Shaping a helical minibinder against a Secretin/TonB short N-terminal domain

The surface this binder covers is a stretch of strand and the helix that follows it, where alanines and other nonpolar residues lie among acidic side chains and lysines. It belongs to a Secretin/TonB short N-terminal domain-containing protein from Verrucomicrobiota. The binder has 66 residues and lays two helices across the site. None of these designs has been made or tested, so every structure and binding effect here is a prediction.

Target sequence: MKTSLIGSKVSTAVMLLTTALFMSGAGFSAKAEDVNAVYQQGRAAYYKGDMQTAFQLLSRVAAANPKHAETANMLAYIRAHHQPADNSLKTQYASVTLPKVEMADVTLAEAIEALRALSKNASGGKVVPNVIVKGEELGQKKLSLSLSNVPLNEALNYVTQLVGAKATYDKHAVILSSQADTVTTTTDTK

Starting binder: SRYQNQLIEEYFRLARRYFRLKRRADRAAADGDEGEQRRLERLMRETREEARRVLRLMVEAFNNDD

Backbone model:
């Protein structure tokens, strides 16, 4: 049974950067590392266009030295120009409330078509979910559900869980795949 | 539109009918009544086929909505 703990929620800080395993030594800055060396690495990543690495490293620099103007400027640029696209799509779908969803013994493919029609009806045509199902076998899996007053993103989550799949919100689509791993559970090296 | 909403309600009505038929078919199976079980399972398949037809009409109606 999967919990409703969707990685990035309230428990993010609780995980204490879990990691499954948290770095030791004296906490986040236990490395007592040369802040200047971390800055140079972050700056190098920034100018190479690796904004994920740059953000991670420069945020550590800013935590150790909040008045470092060059770090603050780079972080401001990253925040202004490199927003995660998946938050945008998930927020858009959350704005649509489906008053009722009742489906009995439908395939995943059929459920998605039904949700697309229901979303179009509920949103006046403004929001129609773009869902990609990876694998014909996944699309053939059967499910049943009955929901009331549920946001579209949550309806998609329920449908996904009922067939044992995972949903990945990309920039332009929600991708459903049969592997239950989430990006957050497999990202200790990514 | 009123037609679009009627199609949605019909789709949901067919889902509820399917659940009712399934409960009866499961009871017939538990009672060993194979004839009633087969009859109800046939009605279940027909109900699912009708639900698919209504879904196609829903998709068409929303695609034609101007």
């Amino acid at each position: 049974m999967k919990t409703s703990l969707i990685g990035s929620k309230v428990s993010t800080a609780v995980m204490l950067l879990t990691t499954a395993l948290f770095m030791s030594g004296a906490g986040f800055s236990a490395k007592a590392e040369d802040v200047n060396a971390v800055y140079q690495q972050g700056r190098a990543a920034y100018y190479k266009g690796d904004m994920q690495t740059a953000f991670q490293l420069l945020s550590r620099v800013a935590a150790a030295n909040p008045k470092h103007a060059e770090t603050a400027n780079m972080l401001a640029y990253i925040r202004a120009h490199h927003q995660p696209a998946d938050n945008s799509l998930k927020t858009q779908y959350a704005s649509v409330t489906l008053p009722k969803v009742e489906m009995a013994d439908v395939t995943l493919a059929e459920a998605i078509e039904a949700l697309r029609a229901l979303s179009k009806n509920a949103s006046g045509g403004k929001v129609v979910p773009n869902v990609i199902v990876k694998g014909e076998e996944l699309g053939q899996k059967k499910l049943s559900l009955s929901l009331s007053n549920v946001p579209l993103n949550e309806a998609l989550n329920y449908v996904t869980q009922l067939v044992g799949a995972k949903a990945t919100y990309d920039k332009h689509a929600v991708i459903l795949s049969s592997q239950a791993d989430t990006v957050t559970t497999t990202t200790d090296t990514k | 539109s009123r037609y679009q909403n009627q199609l949605i309600e019909e789709y949901f009505r067919l889902a509820r009918r399917y659940f009712r038929l399934k409960r009866r078919a499961d009871r017939a199976a538990a009672d060993g009544d194979e004839g009633e079980q087969r009859r109800l399972e046939r009605l279940m398949r027909e109900t699912r086929e009708e639900a698919r037809r209504v879904l196609r009409l829903m998709v068409e109606a929303f695609n034609n909505d101007d």

At the outset, the binder's first helix runs along the target's strand from Lys100 to Asp105 and also reaches Ala114, Leu118 and Asn121 in the target's helix. The binder's second helix meets Asp105 and follows the target's helix from Glu110 to Asn121. Each trial substitutes binder residues in the best design so far, beginning with the starting sequence.

Trial 1. Asparagine 63, which grazes the target's Lys120 from the second helix, changes to aspartate. When it comes to this substitution, predicted binding gets better. Asp63 still only brushes Lys120, and a salt bridge between the binder's Arg52 and the target's Glu110 disappears. The contacts do not explain the gain, though a negative charge near the lysine may help. Asp63 is carried forward.

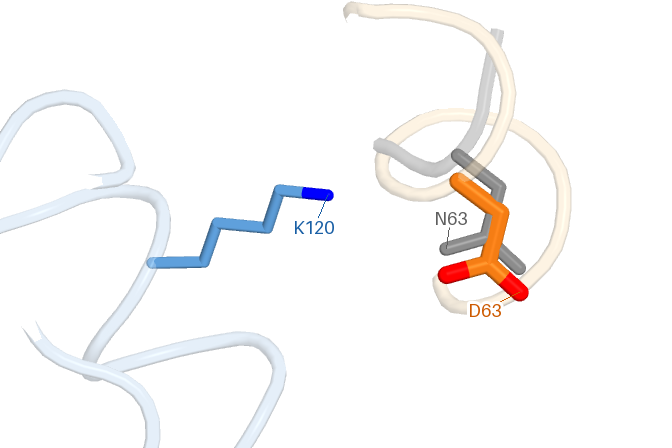
Asparagine 63 to aspartate beside Lys120, with the old side chain in gray, the new one in orange and the target's residues in blue. Throughout, dashed lines are the polar contacts of just the one model drawn; the text counts only contacts that most of the models share.

Trial 2. Phenylalanine 62 changes to asparagine. The ring rests against the target's Ala117, Lys120 and Asn121, with a backbone hydrogen bond to Lys120. Predicted affinity stands about level with that of the best design so far. Asn62 keeps the interactions with Lys120 and hydrogen-bonds to the backbone of Ala117, which may offset the lost ring packing. Phe62 stays.

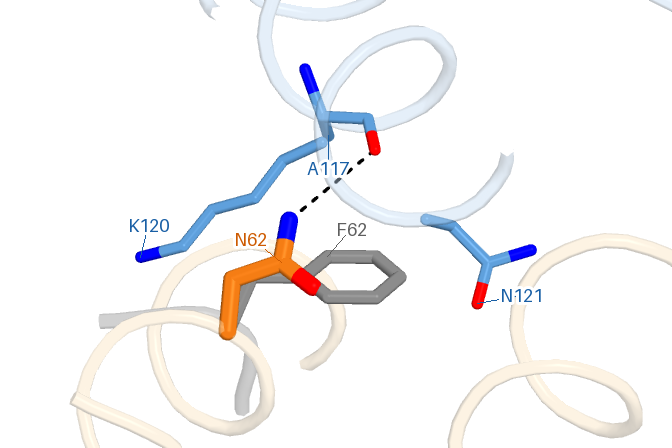
Phenylalanine 62 to asparagine, with the target's Ala117, Lys120 and Asn121.

Trial 3. Isoleucine 8, which sits against the target's Leu118 and Asn121 from the first helix, changes to asparagine. In silico, this should lower affinity sharply. The variant has no reliable placement on the target. Leu118 probably needs a nonpolar partner, and an amide is costly to bury against it. Ile8 is retained.

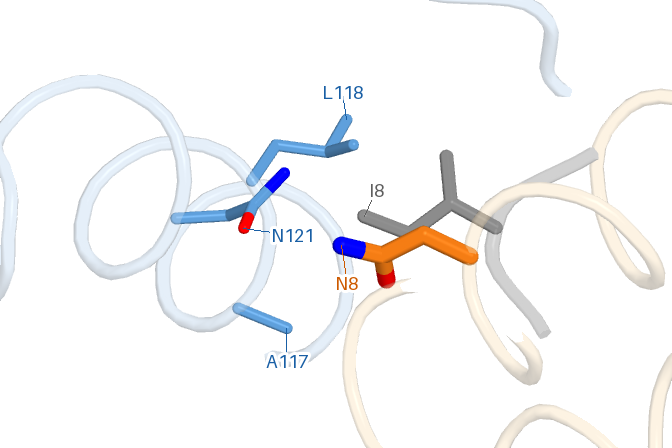
Isoleucine 8 to asparagine, with the target's Ala117, Leu118 and Asn121.

Trial 4. Asparagine 5, in light contact with the target's Asn121, changes to phenylalanine. Predicted binding deteriorates greatly. The ring finds no lasting partner, and the binder's Ala15 loses touch with the target's Met103. The binder's Arg52 regains its bridge to Glu110, but both it and Arg48 now lie near the target's like-charged Lys142, and Arg48 loses a hydrogen bond to the backbone of Ala104. The bulky ring may disturb how the whole binder sits. Asn5 stays.

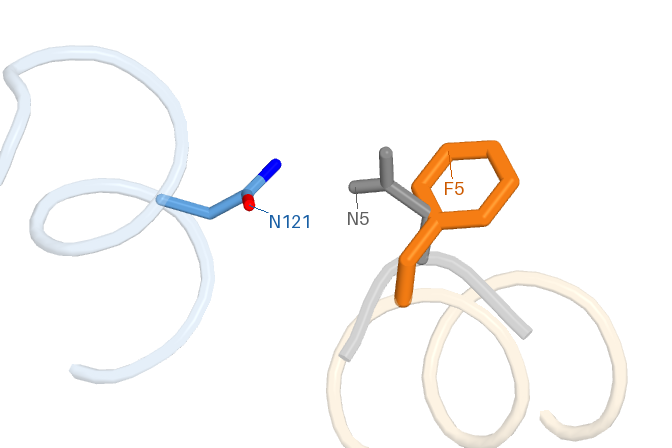
Asparagine 5 to phenylalanine near the target's Asn121.

Trial 5. Phenylalanine 19, which lies against Met103, Ala104 and Ser144 on the target's strands, changes to glutamate. Here, modelled binding gets better. Glu19 touches only Ala104, and the binder's Arg48 gives up its hydrogen bond to that residue's backbone. These losses cannot account for the gain, but this may be an exposed edge where a water-friendly side chain is more comfortable than a ring. Glu19 is carried forward.

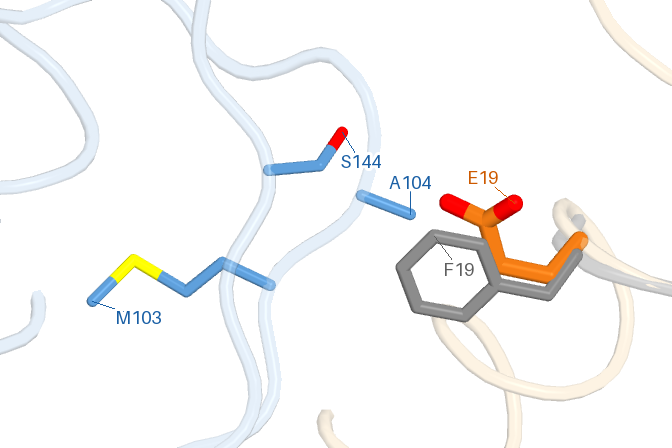
Phenylalanine 19 to glutamate, with the target's Met103, Ala104 and Ser144.

Trial 6. Phenylalanine 12 changes to methionine, and arginine 16 to phenylalanine. Phe12 nestles among the target's Lys100, Val101, Glu102 and Leu118, while Arg16 forms a salt bridge with Glu102 despite the nearby positive charge of Lys100. Computed affinity stands far below that of the best design so far. No convincing complex emerges. Losing the ring that spans strand and helix could be responsible, as could losing the charge pair. Neither substitution is kept.

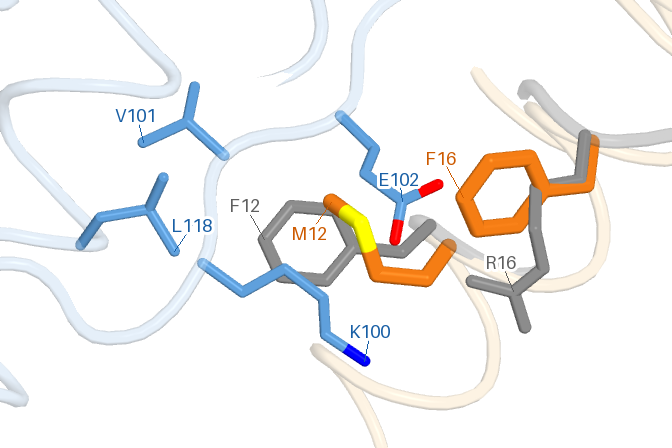
Phenylalanine 12 to methionine and arginine 16 to phenylalanine, overlaid on the earlier design's pose, with the target's Lys100, Val101, Glu102 and Leu118.

Trial 7. Methionine 58 changes to leucine, and phenylalanine 62 to methionine. Met58 just reaches the target's Ala117, and Phe62 covers Ala117, Lys120 and Asn121. In silico, the pair should raise affinity. Leu58 now presses against Ala117, and Met62 keeps the ring's partners. The two may fit around the small alanine more snugly, although this trial cannot divide the credit. Both are carried forward.

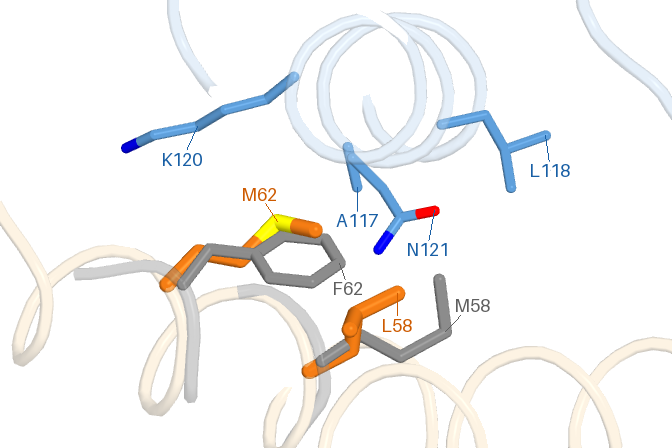
Methionine 58 to leucine and phenylalanine 62 to methionine, with the target's Ala117, Leu118, Lys120 and Asn121.

Trial 8. Arginine 48, in the second helix, changes to serine. The arginine lies against the target's Asp105 and Val106, hydrogen-bonds to the backbone of Asp105 and forms a salt bridge with Glu110. Predicted binding deteriorates severely, and the binder's position becomes uncertain. Serine is short and uncharged, so it presumably cannot tie this acidic patch together as arginine does. Arg48 remains.

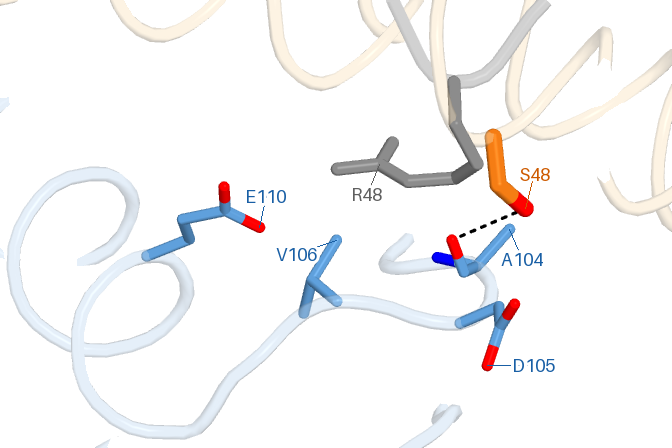
Arginine 48 to serine, with the target's Ala104, Asp105, Val106 and Glu110.

Trial 9. Glutamate 19, resting on the target's Ala104, changes to glutamine, and arginine 52, now only skimming Glu110, changes to leucine. With these substitutions, predicted binding gets worse. Gln19 still meets Ala104 and Leu52 settles against Glu110. Elsewhere, the binder's Tyr11 loses its hydrogen bond to Glu110, Val59 leaves Glu113, and Arg48 loses its packing against Asp105 and nears Lys142. A greasy leucine may be a poor neighbor for the glutamate, but the lost charge at position 19 could also matter. Both are dropped.

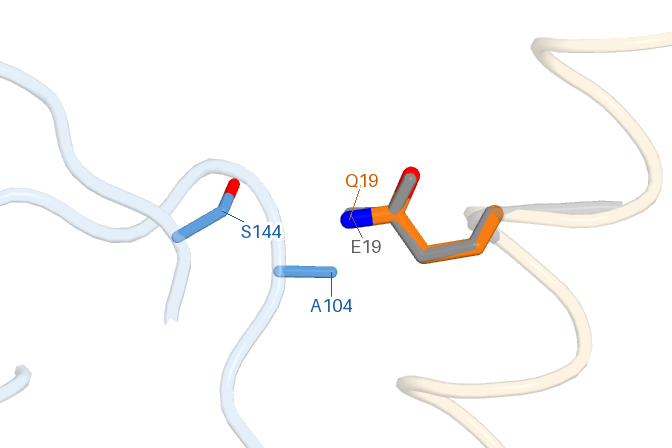
Glutamate 19 to glutamine, with the target's Ala104 and Ser144.

Trial 10. Tyrosine 11 changes to phenylalanine, and arginine 52 to tyrosine. Tyr11 covers the target's Ala114 and hydrogen-bonds to Glu110, which Arg52 touches lightly. Expected affinity stands far below that of the best design so far. There is no trustworthy pose to inspect. The pair removes both a hydroxyl and a positive charge from around Glu110, which may leave it poorly partnered, and either could be to blame. Neither is kept.

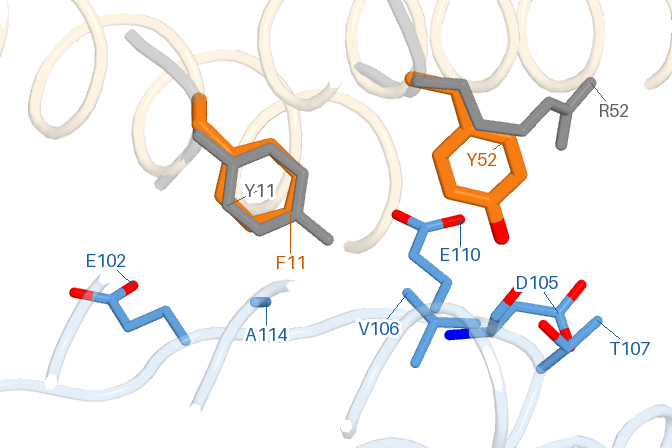
Tyrosine 11 to phenylalanine and arginine 52 to tyrosine, overlaid on the earlier design's pose, with target residues including Asp105, Glu110 and Ala114.

Trial 11. Tyrosine 11, the partner of the target's Glu110 and Ala114, changes to isoleucine, while glutamate 19, against Ala104, changes to aspartate. In silico, this should lower affinity greatly. Again the binder finds no dependable position. Isoleucine, like phenylalanine, has no hydroxyl to offer Glu110, which suggests a shared cause. However, the shorter aspartate is also less favorable in a helix, so position 11 cannot be singled out. Both are discarded.

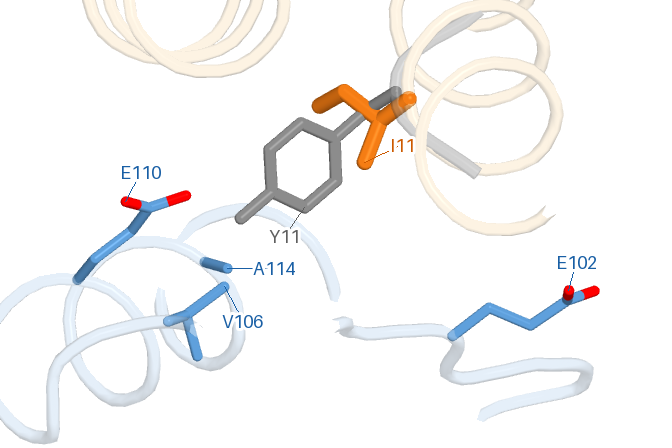
Tyrosine 11 to isoleucine, overlaid on the earlier design's pose, with the target's Glu102, Val106, Glu110 and Ala114.

Trial 12. Leucine 43, in the second helix and without any persistent target contact, changes to glutamine. Predicted binding remains comparable. Gln43 is also clear of the target, which is probably why the swap matters so little. Leu43 stays.

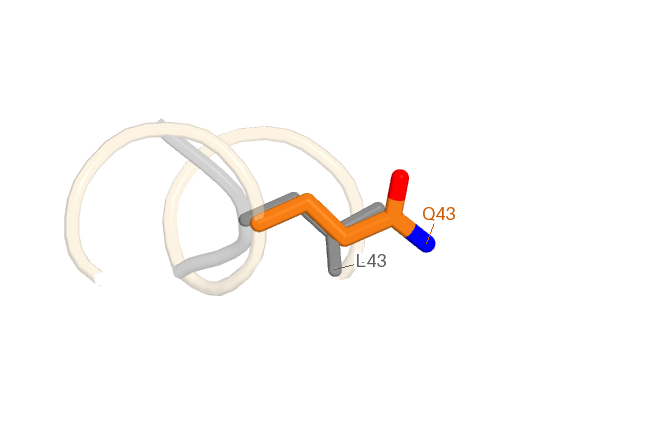
Leucine 43 to glutamine, with no target residue near enough to be drawn.

Trial 13. Leucine 55, which lies across the target's Glu110, Glu113 and Ala114, changes to isoleucine. For this substitution, modelled binding gets much worse. Ile55 holds on to Ala114 but loses both glutamates. Isoleucine branches closer to the backbone, so despite having the same atoms it probably cannot spread over the target's helix as leucine does. Leu55 is retained.

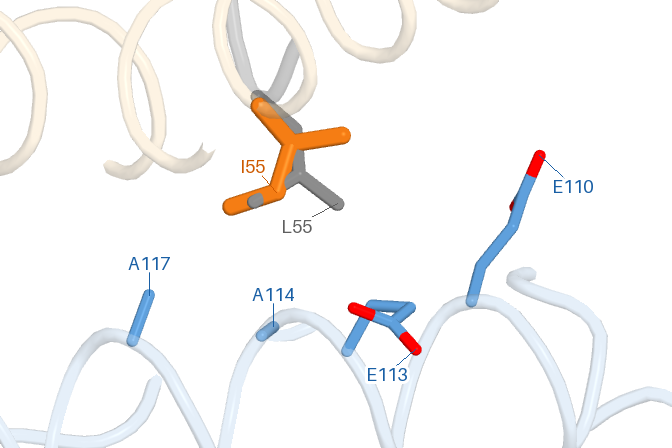
Leucine 55 to isoleucine, with the target's Glu110, Glu113, Ala114 and Ala117.

Trial 14. Arginine 48 changes to tryptophan, and methionine 62 to glutamine. Arg48 engages the target's Asp105, Val106 and Glu110, and Met62 lies along Ala117, Lys120 and Asn121. Predicted affinity stands far below that of the best design so far. No credible bound arrangement appears. Tryptophan, like serine, lacks the charge that suits the acidic patch, which could be explanation enough, but Gln62 may contribute. Neither is carried forward.

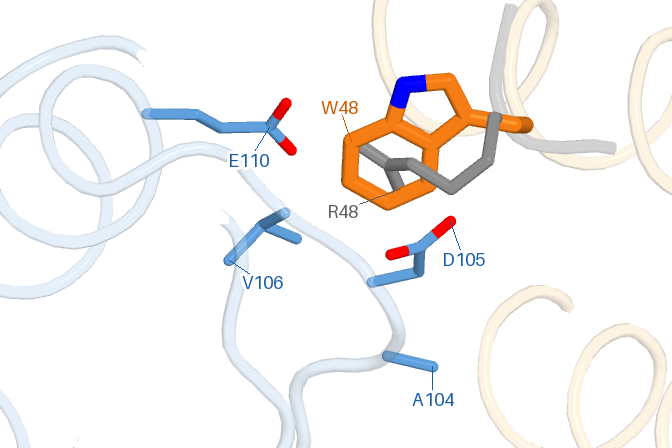
Arginine 48 to tryptophan, overlaid on the earlier design's pose, with the target's Ala104, Asp105, Val106 and Glu110.

Trial 15. Methionine 62, against the target's Ala117, Lys120 and Asn121, changes back to phenylalanine, this time alongside Leu58. In silico, this should lower affinity substantially. The ring reaches the same partners, but the binder shifts and its Arg48 no longer lies snugly against the target's Asp105. With leucine at 58, flexible methionine seems to fit where a rigid ring forces an adjustment. Met62 stays.

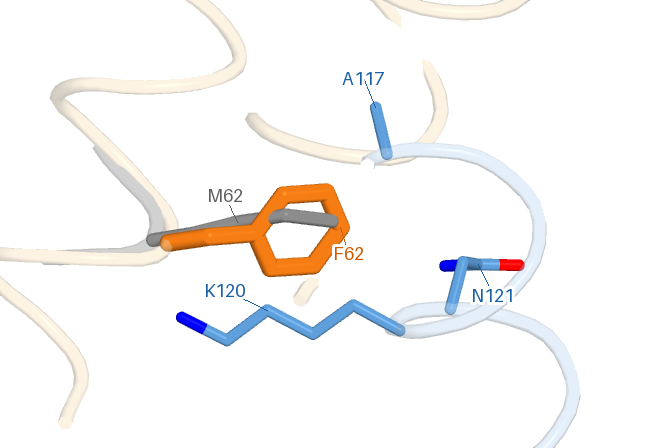
Methionine 62 to phenylalanine, with the old binder overlaid on the new pose, beside the target's Ala117, Lys120 and Asn121.

The best design overall comes from trial 7. It combines phenylalanine 19 to glutamate, methionine 58 to leucine, phenylalanine 62 to methionine and asparagine 63 to aspartate. It is predicted to bind far better than the starting design, with a confidently modelled interface.

Final binder: SRYQNQLIEEYFRLARRYERLKRRADRAAADGDEGEQRRLERLMRETREEARRVLRLLVEAMDNDD

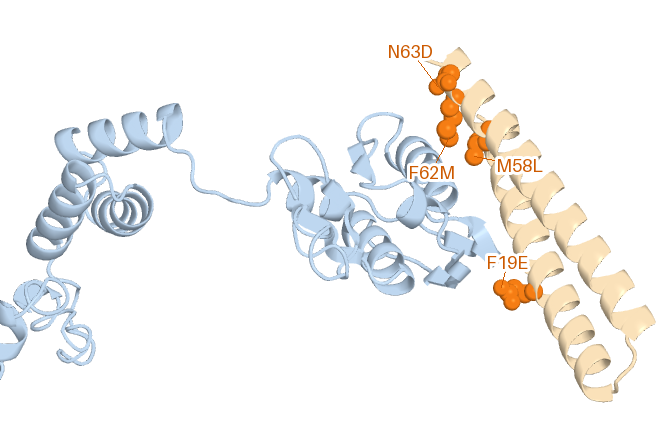
The whole final complex, with the target in pale blue, the binder in pale orange and the side chains that differ from the start as orange spheres.

Against this target, the predictions favor well-fitted nonpolar side chains along its helix: the binder's Ile8 against Leu118, Leu55 over Ala114 and the neighboring glutamates, and Leu58 with Met62 around Ala117. The target's acidic patch at Asp105 and Glu110 calls for a long, positively charged side chain, supplied by Arg48. Tyr11 hydrogen-bonding to Glu110, Phe12 between strand and helix, and Arg16 paired with Glu102 also look worth keeping, although each was only changed alongside another residue.

At the margins, the predictions favor polar residues on the binder: Asn5 by the target's Asn121, Glu19 by Ala104 and Asp63 near Lys120. They argue against phenylalanine at 5 or 19, or at 62 alongside Leu58, and against asparagine at 8, isoleucine at 55 and loss of the arginine at 48.